Scientist: The target is Sle1_080 protein from Streptomyces.

Target sequence: MAGAPAEARREELCAWLTANNIRPKDVPLDADLYLAPHPDGTVHIHYEAFHLTADGHRHLDERGEKAAIERRSTPLLVDPPDWWEPYRKPTRQQLLDVIGKIRALHKPQPDGSGFPDSNHCGTCSQDGGDGYQYLVPWPCPTIRIIENEVNP

Starting nanobody, the first template: QVQLVESGGGLVQPGGSLRLSCAASGFISGGYTMGWYRQAPGKQRELVARFSPRGGTEYADSVKGRFTISGDNAKNTVYLQMNSLKPEDTAVYYCNAEDGSLFARPDDDDYWGQGTQVTVSS

The predicted pose of the binder on its target:
């Protein structure tokens, strides 16, 4: 926990943000700040920041009620302090939804043999060209992992 | 450069109400944590209420349920509604604006008003 003084931990986070080319003064109080994998295979810092005018000034939102805030992300260049918890923890429902989406991408399809129960995964299987196919039997490795780990 | 001007102080009987206003001039717009502090004679200045750029509020325990901070960021103005006033609320009340970023230094308050006197007495 923040057993160390809150000032020292705050300063350490500011140094970390600066090392990742994020100005700490652009990050509002209570801002969302976390690390997440990016589709390109790297880890990104996701954070809320004050939206700035062309002249570099903070400003109010469209309704004039709050600071205008935008979300930014940037590649992680320097690792965060060890004491800081860098990843957003998903809810159980969010995890189930992701698993459901992954499962839905993979569908059994008949392999054309005419035999019962001779399906292949339409998503994992590849067309080799010139009339040949590289079939992955159903259930595919992705479905097998889900079935074994989620429904043991 | 920001100047803060408080108004609305005065003399009031116990159980009464006052509304303080803090008008900011300059280019503070949506990016500062605004707050009210108070200082009674012979005592240290203490936080009363704080209002963040995202609209979050924080209150001293001694005023919870009686005082309400609110803001109009379009007018750069912060209000403190003080109800059920008690003699111990007698103090000079100061408006404060500090940088609203997560990493503003905790010992620095960027701007202070001149203060407005609140006196609660029979």
């Amino acid at each position: 926990m923040a057993g160390a003084p809150a000032e020292a931990r705050r300063e350490e986070l500011c140094a970390w943000l600066t090392a990742n080319n994020i100005r700490p003064k652009d990050v509002p109080l209570d801002a969302d700040l976390y690390l997440a994998p990016h589709p390109d295979g790297t880890v990104h810092i996701h954070y809320e920041a004050f939206h700035l005018t062309a002249d570099g000034h903070r400003h109010l939102d469209e309704r004039g009620e709050k600071a205008a805030i935008e979300r930014r992300s940037t590649p992680l260049l320097v690792d965060p302090p060890d004491w800081w918890e860098p990843y957003r923890k998903p809810t159980r429902q969010q995890l189930l939804d992701v698993i459901g989406k992954i499962r839905a991408l993979h569908k059994p399809q008949p392999d054309g043999s005419g035999f019962p129960d001779s399906n292949h995964c339409g998503t994992c299987s590849q067309d080799g060209g010139d009339g040949y196919q590289y079939l992955v039997p159903w259930p595919c490795p992705t479905i097998r992992i889900i079935e074994n780990e989620v429904n043991p | 450069q920001v100047q803060l001007v408080e108004s609305g102080g005065g003399l009031v009987q116990p159980g009464g109400s006052l509304r303080l206003s803090c008008a900011a001039s300059g280019f503070i717009s949506g990016g500062y944590t605004m707050g009210w502090y108070r200082q009674a004679p012979g005592k240290q200045r203490e936080l009363v209420a704080r209002f963040s750029p995202r609209g979050g509020t924080e209150y001293a325990d001694s005023v919870k349920g009686r005082f309400t901070i609110s803001g109009d960021n379009a007018k750069n103005t912060v209000y403190l509604q003080m109800n059920s006033l008690k003699p111990e609320d007698t103090a000079v009340y100061y408006c404060n604006a500090e940088d609203g970023s997560l990493f503003a230094r905790p010992d620095d308050d960027d701007y202070w008003g001149q203060g407005t006197q609140v006196t609660v007495s029979s």

Every structure and binding effect discussed here is a computed estimate that only experiments could confirm. Counting residues straight along each chain, the first step makes two substitutions in the binder, Y32D in CDR1 and S101D in CDR3. What do the old residues do, and what happens?

Colleague: The binder's Tyr32 has only slight contact with the target's Arg58, while Ser101 sits against the target's Lys25. With both aspartates in, predicted affinity falls steeply, so the template stays. The model can't place this variant reliably, so there are no new contacts to read. Negative charges near Arg58 and Lys25 look favorable on paper, so simple charge matching doesn't explain the drop.

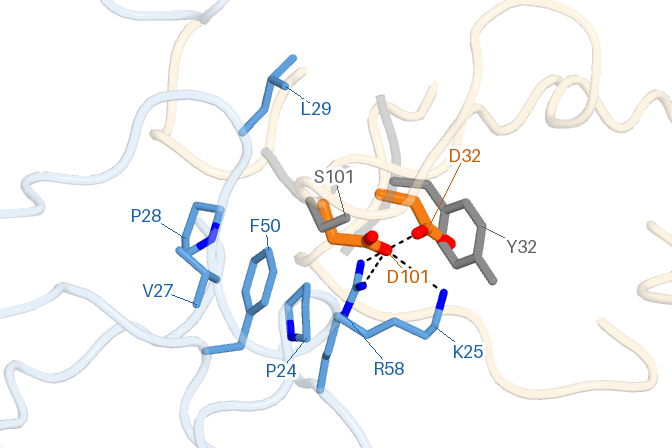
Close-up of Y32D and S101D, with old side chains gray, new ones orange and the target's Pro24, Lys25, Val27, Pro28, Leu29, Phe50 and Arg58 blue. These views use one predicted model apiece and draw its polar contacts as dashes; the description keeps to bonds found in a majority of the models.

Scientist: Next, on the same template, come G30R and T33L, both in CDR1.

Colleague: Gly30 lightly touches the target's Leu60 and Ala67; Thr33 has no steady contact. The pair scores below the template, which is kept. Again the variant's placement is too uncertain to give contacts. One inference is that a long arginine is too bulky where glycine has no side chain at all, but T33L could share the blame.

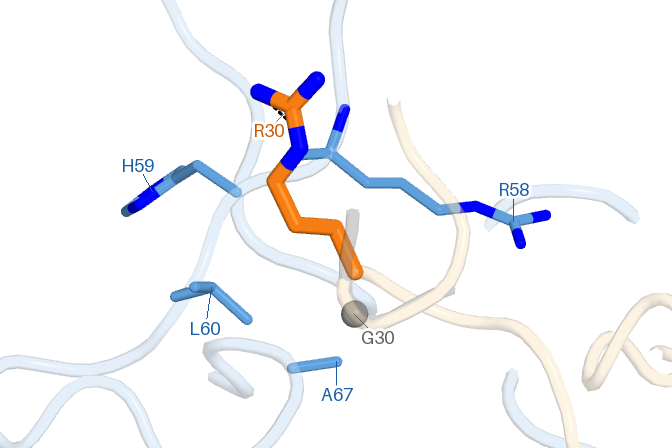
Close-up of G30R beside the target's Arg58, His59, Leu60 and Ala67.

Scientist: What about D99W with D107N, both in CDR3?

Colleague: Asp99 forms a salt bridge with the target's Arg58, and Asp107 has no steady contact. Computed binding goes down by a wide margin, and the template is unchanged. No trustworthy new contacts emerge. The likely reason is lost charge: tryptophan is neutral and can't replace aspartate's salt bridge to a positive arginine.

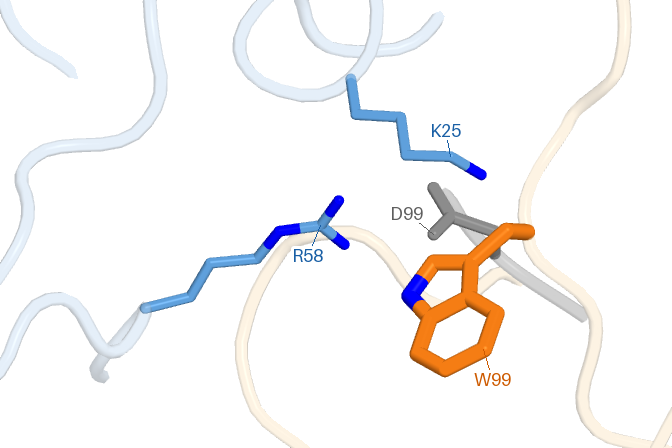
Close-up of D99W, the variant laid onto the earlier design's pose, with the target's Lys25 and Arg58.

Scientist: The following step stays in CDR3 with G100A and S101M.

Colleague: Gly100 shares a backbone-to-backbone hydrogen bond with the target's Leu29, and its neighbor Ser101 rests on Lys25. This version comes out far behind in the prediction, and the template carries on. The model doesn't settle on an arrangement. Both new side chains are larger, so crowding is a fair inference, though the step can't say which one matters.

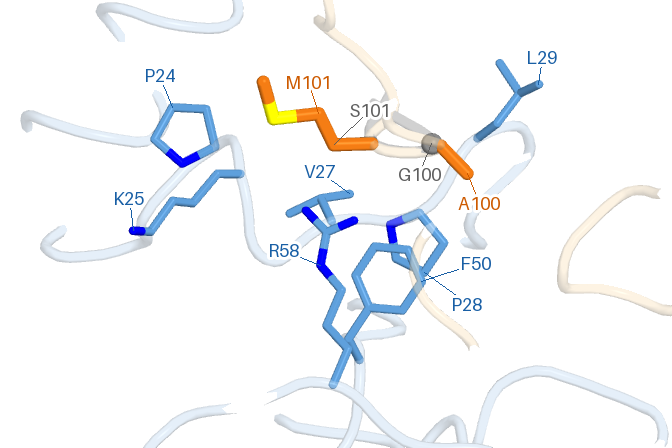
Close-up of G100A and S101M with the target's Pro24, Lys25, Val27, Pro28, Leu29, Phe50 and Arg58.

Scientist: Now L102Y and D107L, again in CDR3.

Colleague: Leu102 does two jobs. Its backbone hydrogen-bonds with the backbone of the target's Val27, and its side chain lies against Val27 and Leu29. Asp107 still has no steady contact. The modelled interface deteriorates, and the template is retained. New contacts can't be assigned with confidence. Tyrosine is bigger than leucine and carries a polar hydroxyl, which may suit this greasy spot less well.

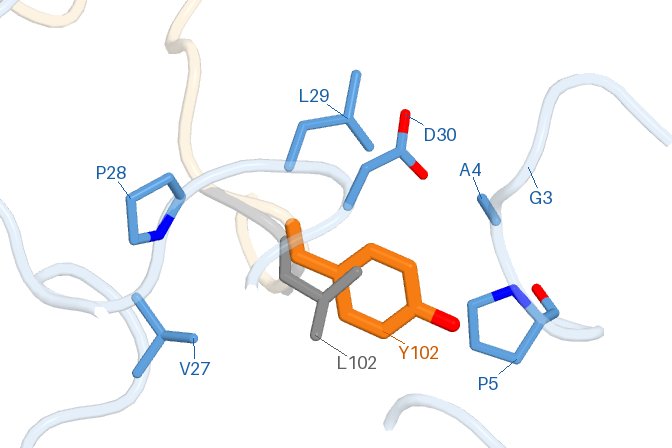
Close-up of L102Y with the target's Gly3, Ala4, Pro5, Val27, Pro28, Leu29 and Asp30.

Scientist: And L102T with F103Y?

Colleague: Leu102 is the residue on Val27 and Leu29; Phe103, beside it, sits on the target's Pro24. Predicted affinity falls, leaving the template in place. Here too the variant has no dependable placement. Threonine is smaller and more polar than leucine, so weaker hydrophobic contact is a reasonable inference. The effect of F103Y can't be separated.

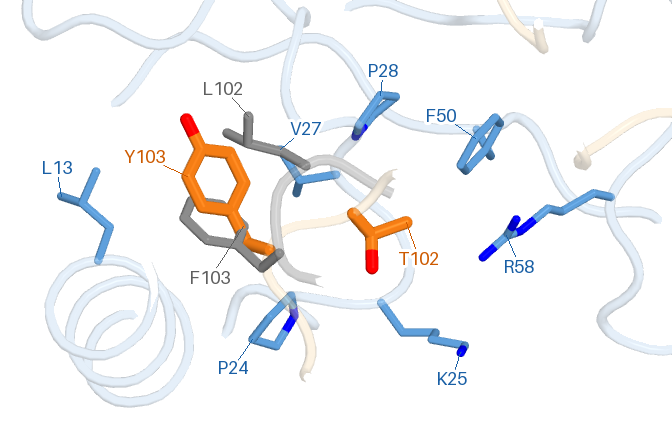
Close-up of L102T and F103Y with the target's Leu13, Pro24, Lys25, Val27, Pro28, Phe50 and Arg58.

Scientist: The next step puts in two tyrosines, P53Y in CDR2 and S101Y in CDR3.

Colleague: Pro53 has a backbone-to-backbone hydrogen bond with the target's Ala67, and Ser101 touches Lys25. The double tyrosine variant scores below the template, so it isn't carried forward. This time the new contacts are clear, and there are more of them. Tyr53 keeps the Ala67 bond, reaches Pro28, Phe50, Ala67 and Ile69, and its side chain hydrogen-bonds to Leu29's backbone. Tyr101 covers Pro24 and Lys25. These contacts don't explain the loss.

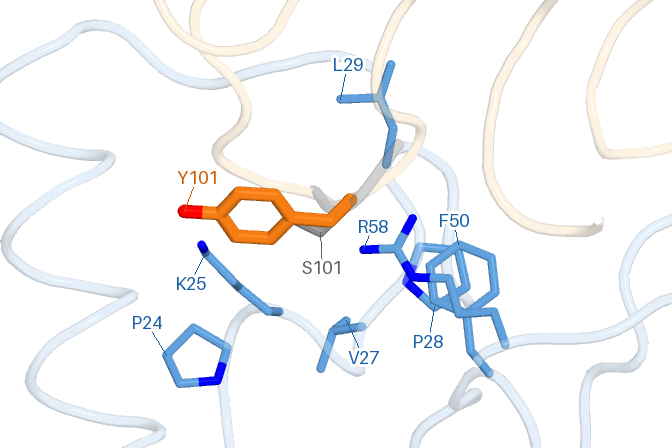
Close-up of S101Y with the target's Pro24, Lys25, Val27, Pro28, Leu29, Phe50 and Arg58.

Scientist: Back in CDR1, what do S29F and G30L do?

Colleague: Ser29 lightly touches the target's Arg58 and His59, and Gly30 grazes Leu60 and Ala67. Computed binding goes down, and the template holds. The model gives no reliable view of the new side chains. Both are large and greasy where the old ones are small, so poor fit is one possible reason.

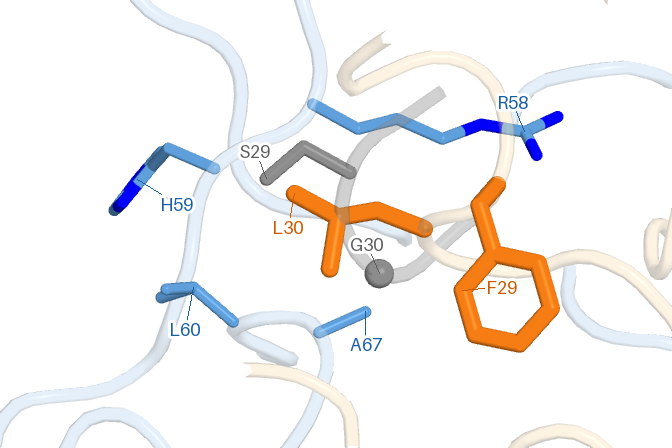
Close-up of S29F and G30L with the target's Arg58, His59, Leu60 and Ala67.

Scientist: Then G31S in CDR1 and L102I in CDR3.

Colleague: Gly31 hydrogen-bonds to Arg58 through its backbone, and Leu102 has the Val27 and Leu29 contacts already described. The pair comes out ahead in the prediction and becomes the new template. Ser31 keeps the backbone bond, adds a side-chain hydrogen bond to Arg58 and touches Phe50. Ile102 keeps its bond with Val27, gains a backbone hydrogen bond to the target's Arg10, and lies among Arg10, Leu13, Cys14, Pro24 and Val27. Pro53 loses its bond with Ala67. Serine's added polar group plausibly helps at Arg58, but the two substitutions aren't separated.

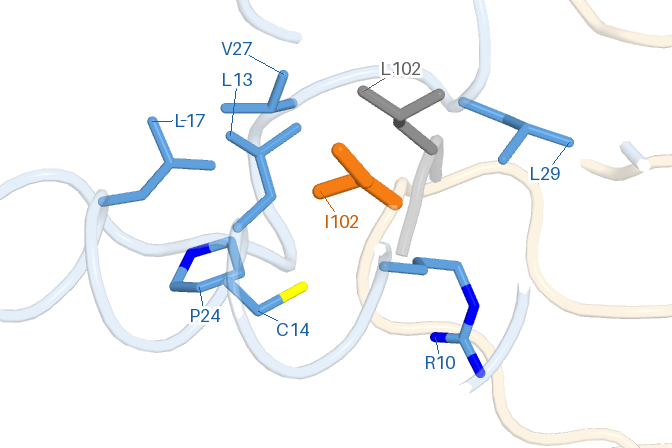
Close-up of L102I with the target's Arg10, Leu13, Cys14, Leu17, Pro24, Val27 and Leu29.

Scientist: On that new template, G30A and F103G are tried.

Colleague: Gly30 now only grazes Ala67, while Phe103 covers Pro24 and Lys25. The modelled interface improves, and both substitutions are carried forward. Ala30 sits on the target's Lys66 and Ala67. Gly103 gives up the aromatic ring but forms a backbone-to-backbone hydrogen bond with Pro24. Elsewhere, the binder's Asp109 gains a salt bridge with Lys25, while Pro53 and Arg54 lose their contacts with Phe50 and Pro28. Removing the bulky ring may let the loop come closer; that is an inference.

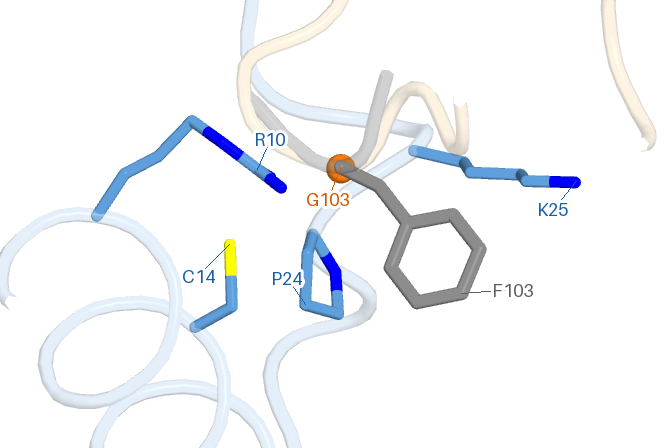
Close-up of F103G with the target's Arg10, Cys14, Pro24 and Lys25.

Scientist: What if S31G and I102L put the original residues back at those two positions?

Colleague: Ser31 holds Arg58 through backbone and side chain and touches Phe50. Ile102 bonds to Arg10 and Val27 and lies against Leu13, Leu17, Pro24 and Val27. Predicted affinity falls on reversal, so the template keeps serine and isoleucine. Gly31 retains only the backbone bond to Arg58. Leu102 keeps both of its backbone bonds but now meets Cys14, Val27 and Leu29. Losing serine's side-chain bond is a likely contributor. The step supports Ser31 and Ile102 as a pair, not either one alone.

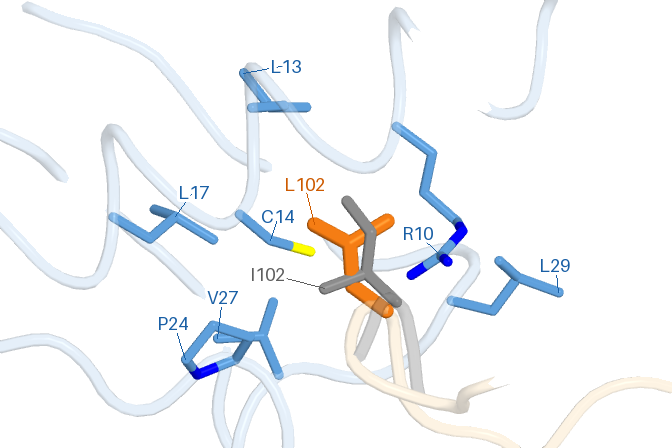
Close-up of I102L with the target's Arg10, Leu13, Cys14, Leu17, Pro24, Val27 and Leu29.

Scientist: Two arginines follow, P53R in CDR2 and E98R in CDR3.

Colleague: Neither Pro53 nor Glu98 has a steady contact in this template. The new version scores above it and takes its place. Arg53 now lies against the target's Leu29, and Ile102 reaches Leu29 as well. Arg98 still touches nothing steadily, and the salt bridge from the binder's Arg54 to the target's Glu48 is lost. Arginine's length probably helps it reach Leu29, but the contacts leave the role of E98R open.

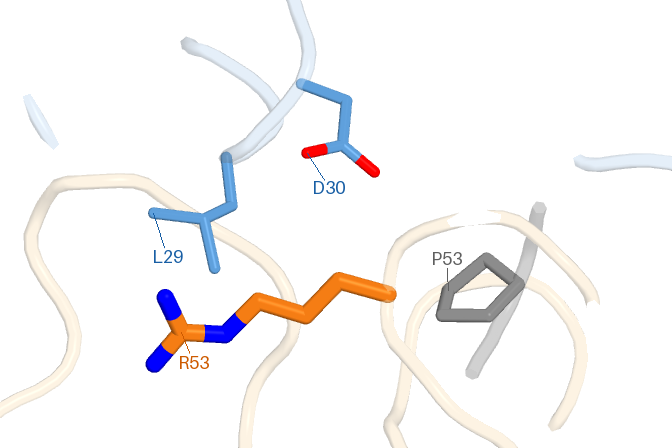
Close-up of P53R, the old binder laid onto the new pose, with the target's Leu29 and Asp30.

Scientist: From there, I102F and A104D are made in CDR3.

Colleague: Ile102 has backbone bonds with Arg10 and Val27 and sits on Leu17, Val27 and Leu29. Ala104 has a backbone hydrogen bond to Arg10. Computed binding drops sharply, and the template stays. Yet Phe102 touches more of the target, from Pro5 and Leu13 to Leu33, and Asp104 forms a salt bridge with Arg10. Among the losses is Asp109's salt bridge with Lys25. That loss may contribute, but the contacts don't account for so large a fall.

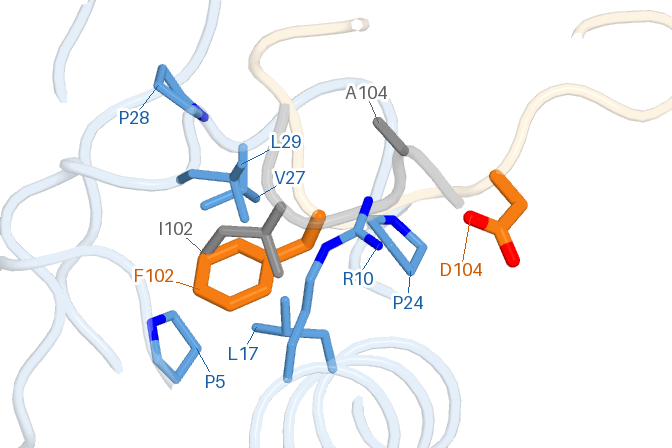
Close-up of I102F and A104D with the target's Pro5, Arg10, Leu17, Pro24, Val27, Pro28 and Leu29.

Scientist: How about D99E and G100S?

Colleague: Asp99 is in its salt bridge with Arg58, and Gly100 in its backbone bond with Leu29. The variant lands far behind in the prediction, and nothing is carried forward. Surprisingly, Glu99 keeps the salt bridge and Ser100 keeps the backbone bond. Around them, Ile28 loses His59 and Ala67, Ser31 loses its backbone bond to Arg58, and the binder's Arg105 comes near the like-charged Arg10. Each new side chain is slightly larger, so the fit here may be tight.

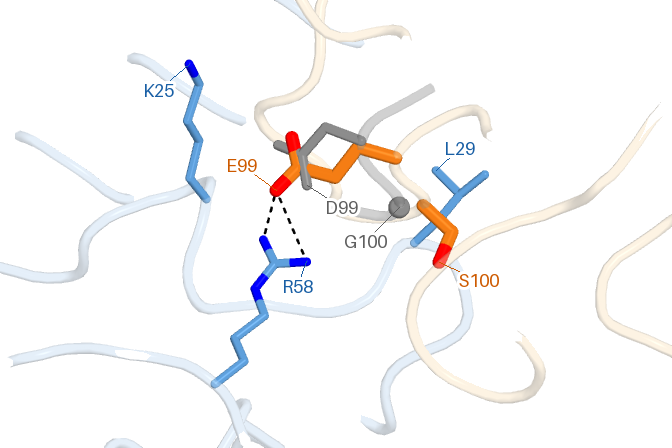
Close-up of D99E and G100S with the target's Lys25, Leu29 and Arg58.

Scientist: And I28L in CDR1 with A104I in CDR3?

Colleague: Ile28 lies on Arg58, His59 and Ala67, and Ala104 has its backbone bond to Arg10. The prediction is practically level, so the template isn't replaced. Leu28 keeps all three contacts and adds Leu60; Ile104 keeps the Arg10 bond. Leucine and isoleucine are similar in size and greasiness, which fits so small a change at position 28.

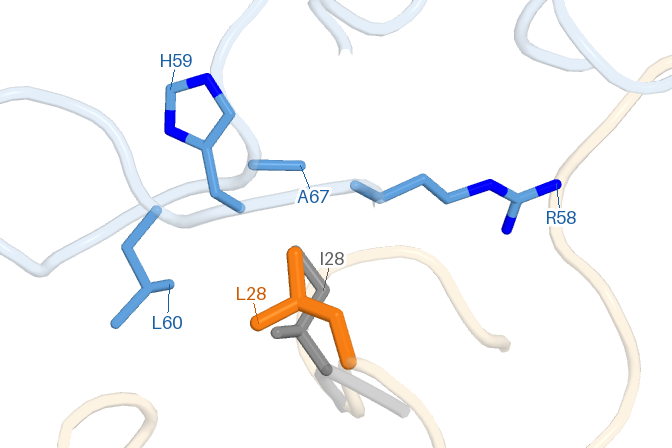
Close-up of I28L with the target's Arg58, His59, Leu60 and Ala67.

Scientist: Which design leads overall, then?

Colleague: The one with P53R and E98R, which also carries G30A, G31S, L102I and F103G. It scores far above the starting nanobody in the prediction.

Final sequence: QVQLVESGGGLVQPGGSLRLSCAASGFISASYTMGWYRQAPGKQRELVARFSRRGGTEYADSVKGRFTISGDNAKNTVYLQMNSLKPEDTAVYYCNARDGSIGARPDDDDYWGQGTQVTVSS

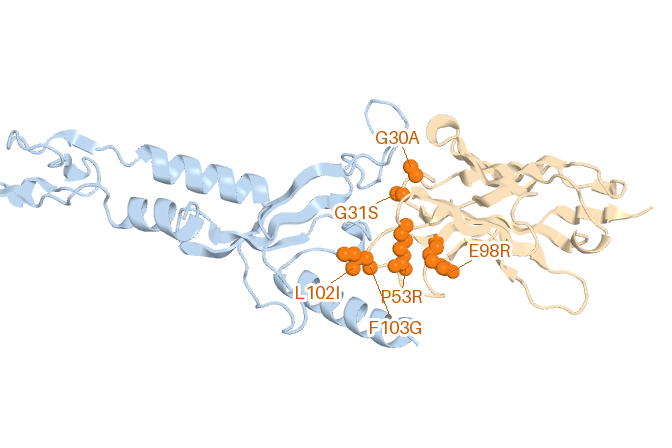
The whole final complex, target pale blue and binder pale orange, with side chains that differ from the start as orange spheres.

Scientist: What does this target want from a binder?

Colleague: The predictions favor a CDR3 that lies close to the target's Pro24 to Leu29 stretch and bonds through its backbone. Position 102 wants a mid-sized greasy side chain, with isoleucine the best supported; tyrosine, threonine and phenylalanine all appear in losing pairs. Position 99 wants aspartate facing Arg58, since neither tryptophan nor the longer glutamate holds up. Glycine at 100 and serine at 101 are best left alone, and glycine suits 103.

In CDR1, serine at 31 suits Arg58, a small residue suits 30, and 28 accepts isoleucine or leucine. In CDR2, arginine at 53 reaches Leu29.

Avoid bulk at 30 and 100, and don't judge a design by its number of contacts: the tyrosine pair and I102F with A104D both gain contacts yet fall behind. Every step joins two substitutions, so these preferences remain provisional for any single position.